Interviewer: The target is the quinol monooxygenase YgiN from Rhodobacterales, and the binder is a nanobody. Residues are numbered sequentially along each chain.
Target sequence: MSAVQLTGRMTAPPERCDEVRAAMDEHIRLTRAEAGCLFFELRETEDGVFEVSELFQSRAAFDAHQTRTRASAWFRITGDLPRDYDVADL
Starting nanobody: QVQLVESGGGSVQAGGSLRLSCAASGSPLSDYTVGWFRQAPGKEREGVAALDAVMRLKYYANSVKGRFTVSLDNAKNTVYLQMNSLKPEDTALYYCAAREEYTYRPLEEENLDYWGQGTQVTVSA

The predicted pose of the binder on its target:
Amino acid sequence: MSAVQLTGRMTAPPERCDEVRAAMDEHIRLTRAEAGCLFFELRETEDGVFEVSELFQSRAAFDAHQTRTRASAWFRITGDLPRDYDVADL
Amino acid sequence: QVQLVESGGGSVQAGGSLRLSCAASGSPLSDYTVGWFRQAPGKEREGVAALDAVMRLKYYANSVKGRFTVSLDNAKNTVYLQMNSLKPEDTALYYCAAREEYTYRPLEEENLDYWGQGTQVTVSA
């Protein structure tokens, strides 16, 4: 059973940054509580640049995470922002 | 609900580049997962790269990582496969395929619903 890694970045224009910042902690908390989440980091590394790194123990756990995220307040807030994420089996 | 047409195939020397296009009609690809697959003579069809356009997730087979890039142009409703540093073993008939919304294991062909006709890529040594 292969672990699944997601890495990447999302960017927000200055007028959107406060709402993204306000939404980050709950998204981190919910993601880290998901079954099979081995690692989840989301950080603002520069103003308006948000980097993510995730590791899930299985493809099933990763798929469940994607399903929850797509329906989440986090995605409602950030879903239209530019992002570039790569998924890899480890 | 979506019709897919591949183009951009051709012949190239090893080390060269090609850009394949998968143009869609009937529905916006921004609601789809789109995958690129290839079949070399005598081989099974295999997944090469895929893009979940909703969640903006990109998938690559190990054999093409670092050389191939998948992207979407929403205005043209077209997914591209940029193929750099081509090798003779990349010679194959390349297909695009799609499924609406999130697709489990999008590099496995049985998980895609709509298929194009294919475009030939030939890489000479």

Designer: Every structure and every binding effect we discuss is computed by a model; none of it is an experimental finding.

Interviewer: Let's start in CDR3 of the binder. Y102 hydrogen-bonds to the target's D63 and lies against D63 and Q66. I'm curious whether Y102N leaves the target bound more firmly than the parent sequence does.

Designer: No, less firmly, by prediction, so the parent sequence stays as it is. The model finds no trustworthy placement for N102, and the tyrosine's contacts have no clear replacement. My inference is that the small asparagine can't make up for the lost aromatic ring.

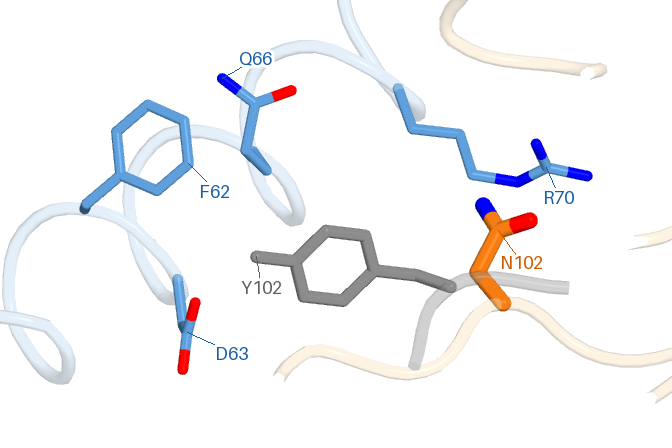
Y102N in close-up, with the old side chain in gray, the new one in orange and the target's F62, D63, Q66 and R70 in blue. Here and below, any dashes link polar atoms that lie close in one sampled model; the text counts only contacts that most of the models share.

Interviewer: Now CDR2. D52 has no steady contact with the target. Is D52E harmful or helpful to the complex?

Designer: Helpful, and by a large margin in the predictions. E52 forms a salt bridge with the target's R70, where D52 reached nothing steadily. Both residues are acidic, but glutamate is longer, which probably lets its charge reach the arginine. M55 loses its contact with T69, evidently a tolerable price. E52 is carried forward into the parent sequence.

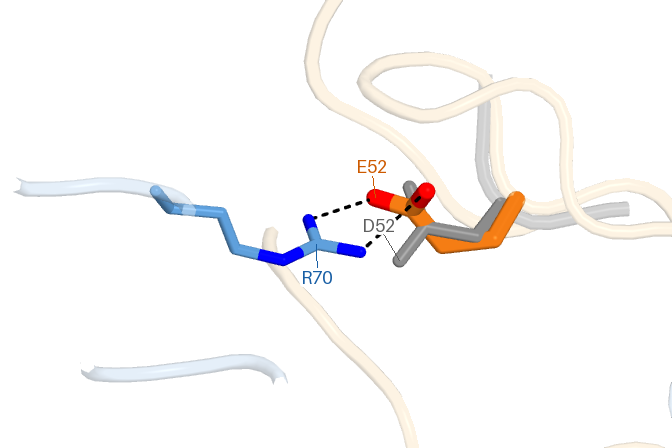
D52E beside the target's R70.

Interviewer: Further along CDR2, K58 forms a salt bridge with the target's D84, and its backbone pairs with Y85 and V87. Does predicted binding get worse or better with the K58L variant?

Designer: Most likely neither; the two rank about the same, and K58 stays. L58 gives up the salt bridge but lies against D84 and Y85, and the backbone pairing survives. Elsewhere, the binder's R56 picks up a salt bridge with D84, and Y104 touches R59. Those gains may offset the lost lysine charge.

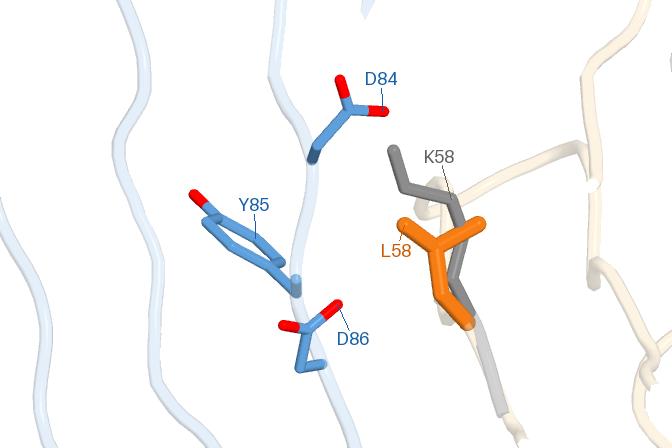
K58L, shown with the target's D84, Y85 and D86.

Interviewer: Next door is L57, a greasy side chain resting on the target's Q66, Y85 and V87. Is L57T harmful or helpful?

Designer: Harmful, apparently, and the predicted loss is large. The change is dropped. The model can't settle on a pose for T57, so there are no new contacts to read. Threonine is smaller and more polar than leucine, which probably suits this largely nonpolar spot less well.

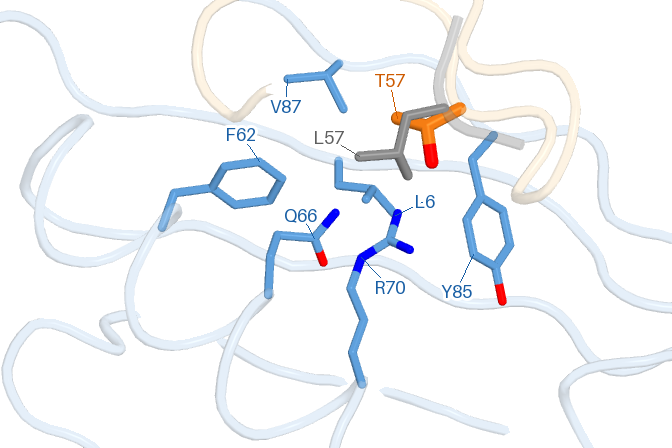
L57T, with the target's L6, F62, Q66, R70, Y85 and V87 drawn around it.

Interviewer: Back to Y102, which in the current parent sequence also touches R70, besides D63 and Q66. An arginine there might pair with the acidic D63. Is predicted binding diminished in the Y102R variant?

Designer: Yes, strongly diminished, so Y102 remains. No pairing with D63 appears. Instead R102 sits near R70, another positive charge, and the salt bridge between E52 and R70 is gone. R56 also loses its backbone hydrogen bond with Y85. A few packing contacts appear in CDR2, but they don't rescue the ranking. Repulsion between the two arginines is a likely contributor.

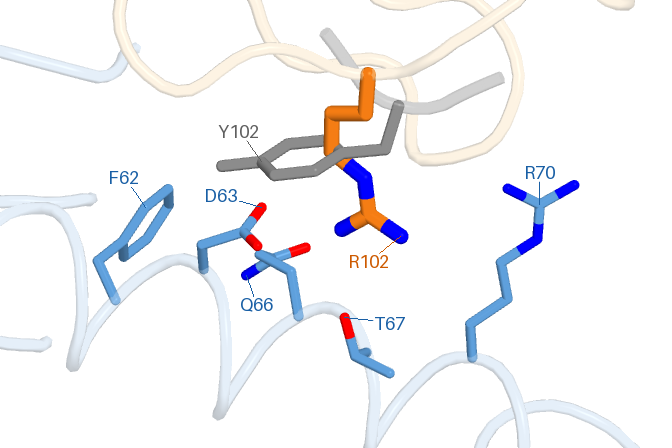
Y102R, near the target's F62, D63, Q66, T67 and R70.

Interviewer: What about E52 itself, now paired with R70? I'd like to know whether E52Y leaves the target bound more firmly than the parent sequence does.

Designer: No, far less firmly, according to the model, and E52 is kept. Y52 has no reliable placement, and the salt bridge disappears. Tyrosine is bulky and aromatic but carries no negative charge, so it can't replace glutamate's ionic partnership with R70. That is the simplest reading of the drop.

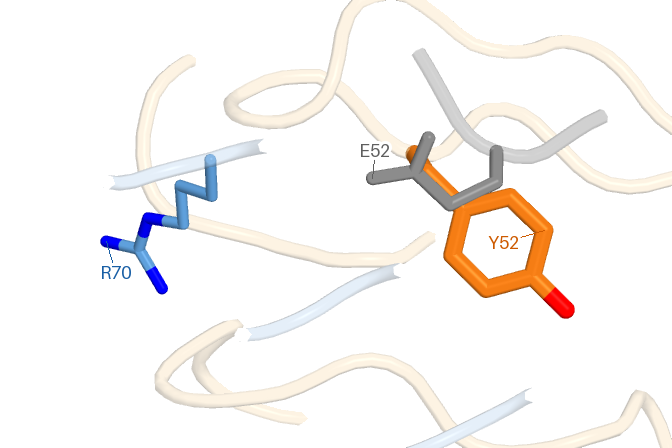
E52Y, facing the target's R70.

Interviewer: Y102F is a subtler test: the ring stays and only the hydroxyl goes. Is it harmful or helpful to the complex with the target?

Designer: Harmful, and heavily so in the predictions; the parent sequence is unchanged. F102 still rests on R70, but the hydrogen bond to D63 is lost, along with the contacts on D63 and Q66. K58 gains a salt bridge with D86, while R56 loses its backbone bond with Y85. Since the ring is still there, the missing hydroxyl is probably what hurts.

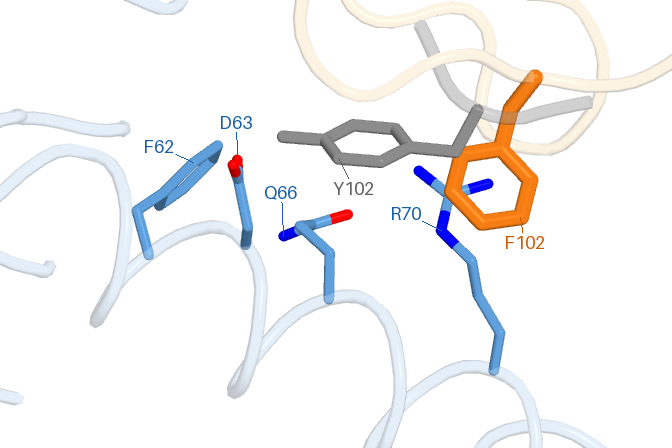
Y102F, with the target's F62, D63, Q66 and R70.

Interviewer: And with a greasy side chain that isn't aromatic? Does predicted binding get worse or better with the Y102L variant?

Designer: Worse, most likely, and by a wide margin, so it isn't adopted. L102 keeps only the contact with R70. V54 now touches R70 too, but nothing replaces the hydrogen bond to D63. Leucine has no polar group to offer that acid, which fits the predicted loss.

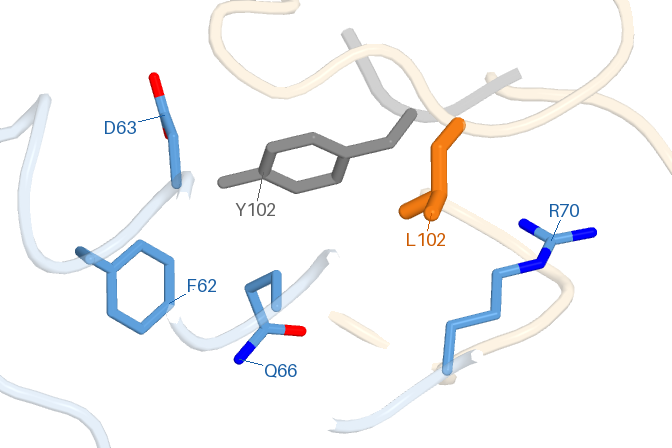
Y102L, seen against the target's F62, D63, Q66 and R70.

Interviewer: Asparagine was tried at 102 before E52 was in place. With E52 present, is Y102N harmful or helpful?

Designer: Harmful, apparently, and this time the predicted drop is large. The tyrosine stays. N102 now has a readable position, touching R70, but it makes no contact with D63 or Q66. Asparagine is polar, yet no hydrogen bond to D63 appears. Its short side chain may simply be a poor stand-in for tyrosine.

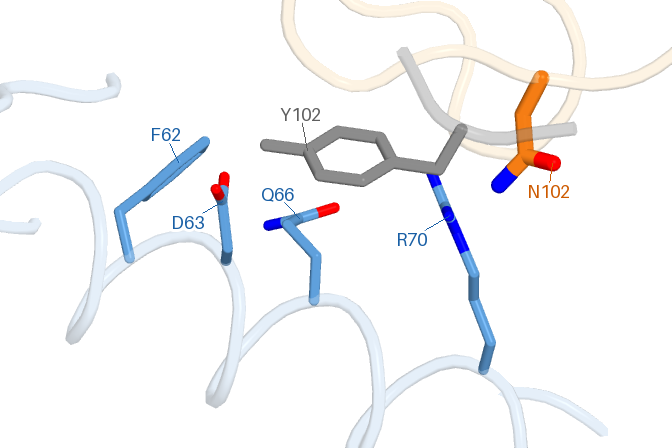
Y102N in the background carrying E52, with the target's F62, D63, Q66 and R70.

Interviewer: Y59 closes the CDR2 stretch and rests on the target's V87. Is predicted binding diminished in the Y59L variant?

Designer: Yes, greatly diminished, and the change is set aside. The model gives no dependable position for L59, so the contact with V87 can't be confirmed. Leucine is also nonpolar, so greasiness alone doesn't seem to be enough. The loss of the broad aromatic ring is a plausible reason, though the contacts don't prove it.

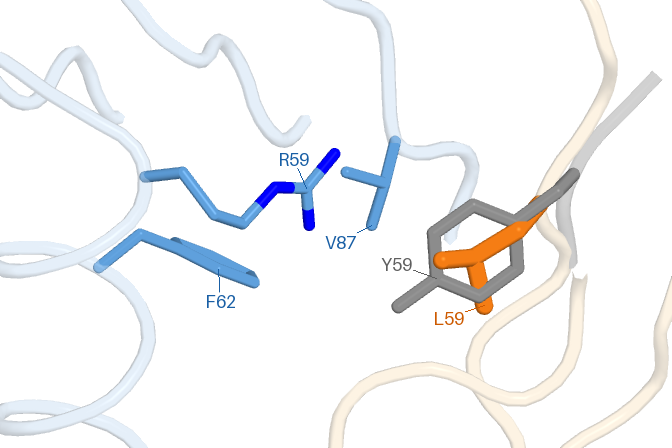
Y59L, alongside the target's R59, F62 and V87.

Interviewer: Valine at 102 is smaller still than leucine. I wonder whether Y102V leaves the target bound more firmly than the parent sequence does.

Designer: No, much less firmly, as modelled, and Y102 is retained. V102 reaches R70 but has neither the hydrogen bond to D63 nor the contacts on D63 and Q66. A small, nonpolar side chain probably can't serve this polar patch.

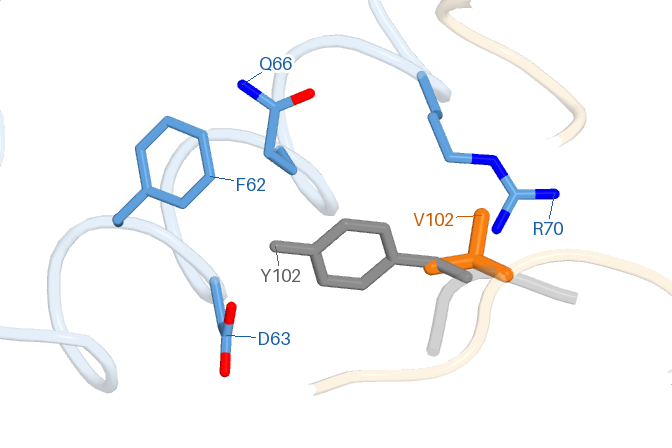
Y102V, with the target's F62, D63, Q66 and R70.

Interviewer: L57I looks very conservative: the same atoms, branched differently, in a spot that touches Q66, Y85 and V87. Is it harmful or helpful to the complex?

Designer: Harmful, and by a large predicted margin, so L57 stays. I57 has no well-defined pose. Isoleucine is as greasy as leucine and the same size, so neither property explains the result. The different branching may matter, but the contacts don't show how.

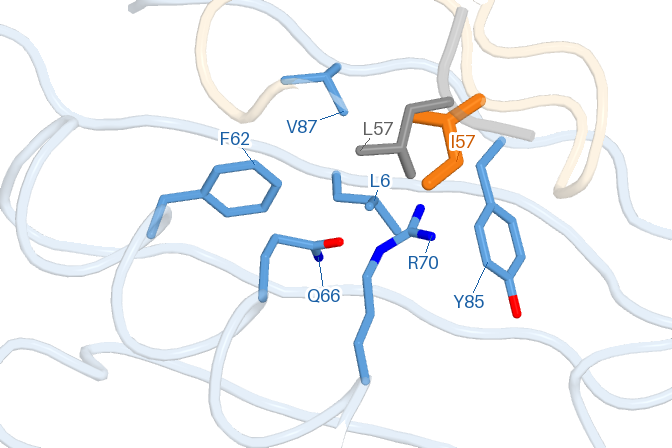
L57I, among the target's L6, F62, Q66, R70, Y85 and V87.

Interviewer: R105, in CDR3, lies against the target's R59, so two positive charges sit close together. Does predicted binding get worse or better with the R105D variant?

Designer: Better, most likely, and plainly so. D105 still touches R59 but now forms a salt bridge with it, and Y104 gains a contact with R59 as well. Replacing a like charge with an opposite one is the probable reason. D105 joins E52 in the parent sequence.

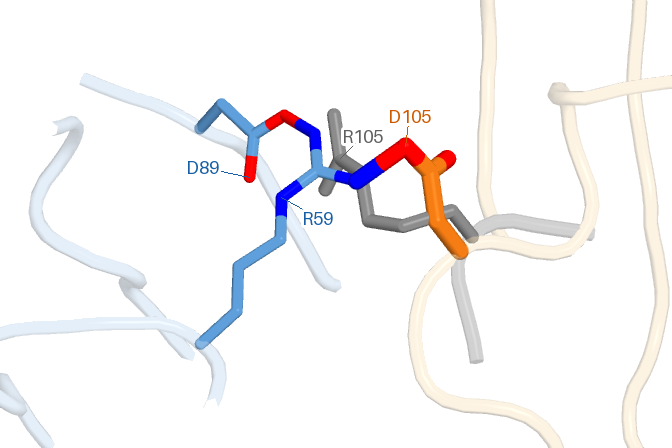
R105D, with the target's R59 and D89.

Interviewer: V54, in CDR2, rests on the target's F75. Is V54D harmful or helpful?

Designer: Harmful, apparently, with a large predicted loss; valine is kept. The model offers no confident position for D54, and the contact with F75 is lost. A charged aspartate is likely a poor partner for a nonpolar phenylalanine ring.

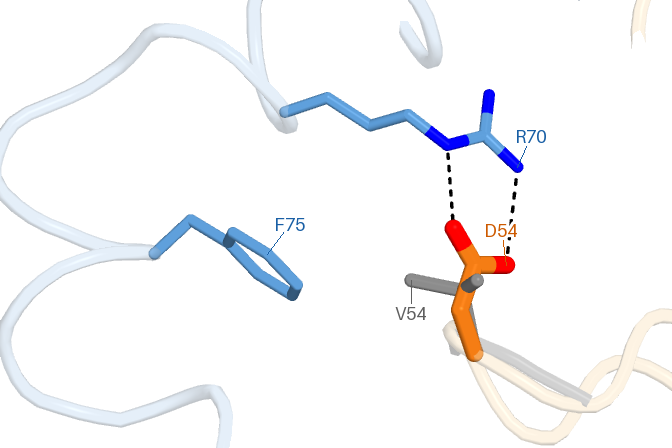
V54D, beside the target's R70 and F75.

Interviewer: R56 lies against the target's R83, and its backbone hydrogen-bonds with Y85. Is predicted binding diminished in the R56Y variant?

Designer: No, it is enhanced, by a clear step. Y56 keeps the contact with R83 and the backbone bond with Y85, and it adds a contact with D84. Tyrosine also removes a positive charge from beside the positive R83, which probably helps. Y56 is carried forward with E52 and D105.

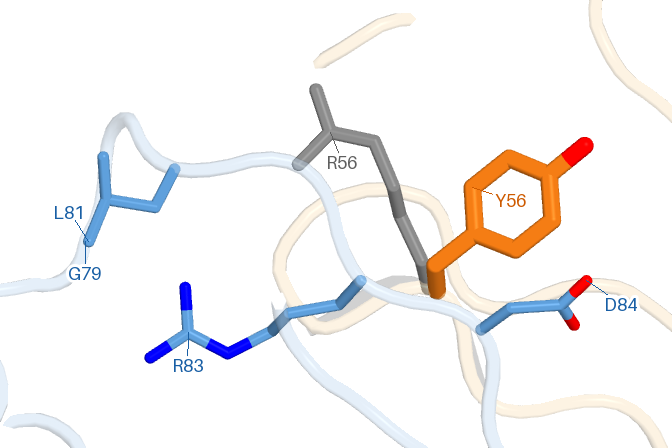
R56Y, near the target's G79, L81, R83 and D84.

Interviewer: L57 now rests on Y85 and V87. I'm curious whether L57P leaves the target bound more firmly than the parent sequence does.

Designer: No, far less firmly, the model suggests, and leucine holds its place. P57 has no clear pose, and the contacts with Y85 and V87 go with it. Proline is rigid and its backbone can't donate a hydrogen bond, so it may disturb a loop whose neighbors pair with the target through their backbones.

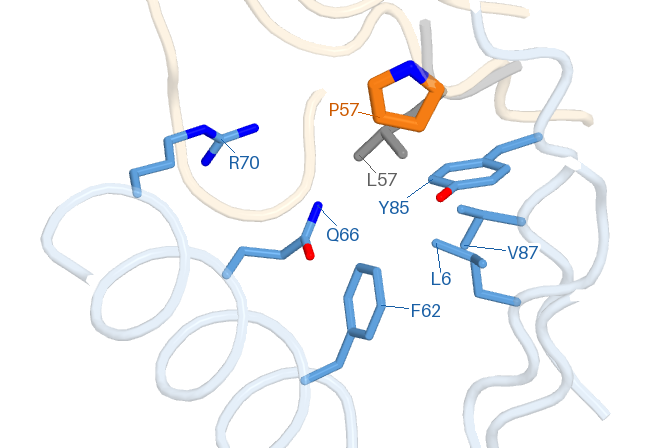
L57P, with the target's L6, F62, Q66, R70, Y85 and V87.

Interviewer: Threonine at 57 can be tested again now that D105 and Y56 are present. Is L57T harmful or helpful to the complex this time?

Designer: Harmful once more, and again heavily, by prediction; it isn't adopted. Here T57 does hold contacts with Y85 and V87. K58 gains a hydrogen bond to the backbone of Y85, and Y104 gains one to T67, but K58 no longer packs on Y85 and Y102 no longer packs on D63. Threonine's smaller, more polar side chain may fill the spot less well, though these mixed contacts don't fully explain so large a drop.

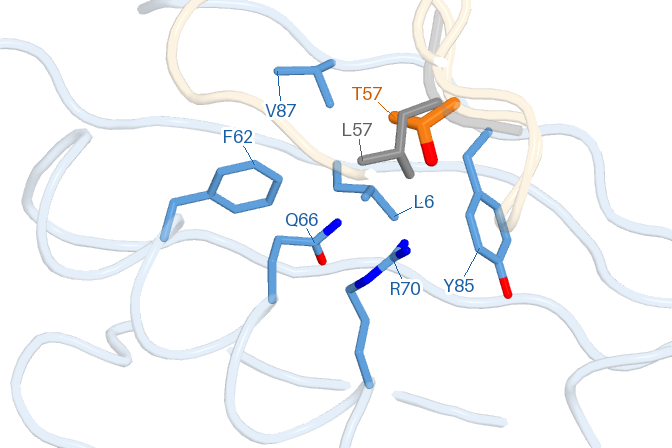
L57T in the background carrying E52, Y56 and D105, with the target's L6, F62, Q66, R70, Y85 and V87.

Interviewer: Which design comes out on top?

Designer: The one combining D52E, R105D and R56Y, which is predicted to bind far better than the starting nanobody.
Best design: QVQLVESGGGSVQAGGSLRLSCAASGSPLSDYTVGWFRQAPGKEREGVAALEAVMYLKYYANSVKGRFTVSLDNAKNTVYLQMNSLKPEDTALYYCAAREEYTYDPLEEENLDYWGQGTQVTVSA

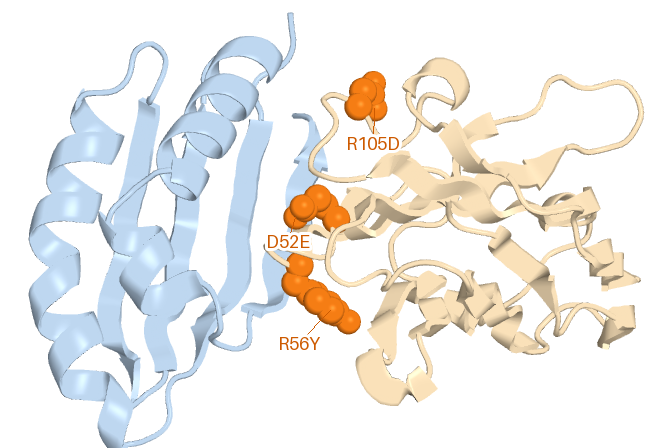
The whole complex, with the target in pale blue, the binder in pale orange and the side chains that differ from the start as orange spheres.

Interviewer: So what does this target want from a binder?

Designer: The predictions favor matching its charges and respecting its greasy patches. Near R70, they favor a negative side chain long enough to reach, as E52 is; aspartate makes no steady contact there, and tyrosine fares badly. Near R59 and R83, they disfavor extra positive charge. D105 and Y56 each improve on an arginine, though D105's salt bridge isn't among the contacts of the final model, so hold that explanation loosely.

At 102, keep tyrosine. It is predicted to bond to D63 while resting on Q66 and R70, and phenylalanine, leucine, valine, asparagine and arginine all do worse. At 57, keep leucine against Y85 and V87; isoleucine, threonine and proline all lose heavily, even where contacts survive. Tyrosine is favored over leucine at 59, beside V87, and a charge at 54, facing F75, is best avoided.

Position 58 is more forgiving: lysine and leucine rank alike, perhaps because the backbone pairing with Y85 and V87 persists in both. That comparison predates D105 and Y56, so it may not carry over to the final design.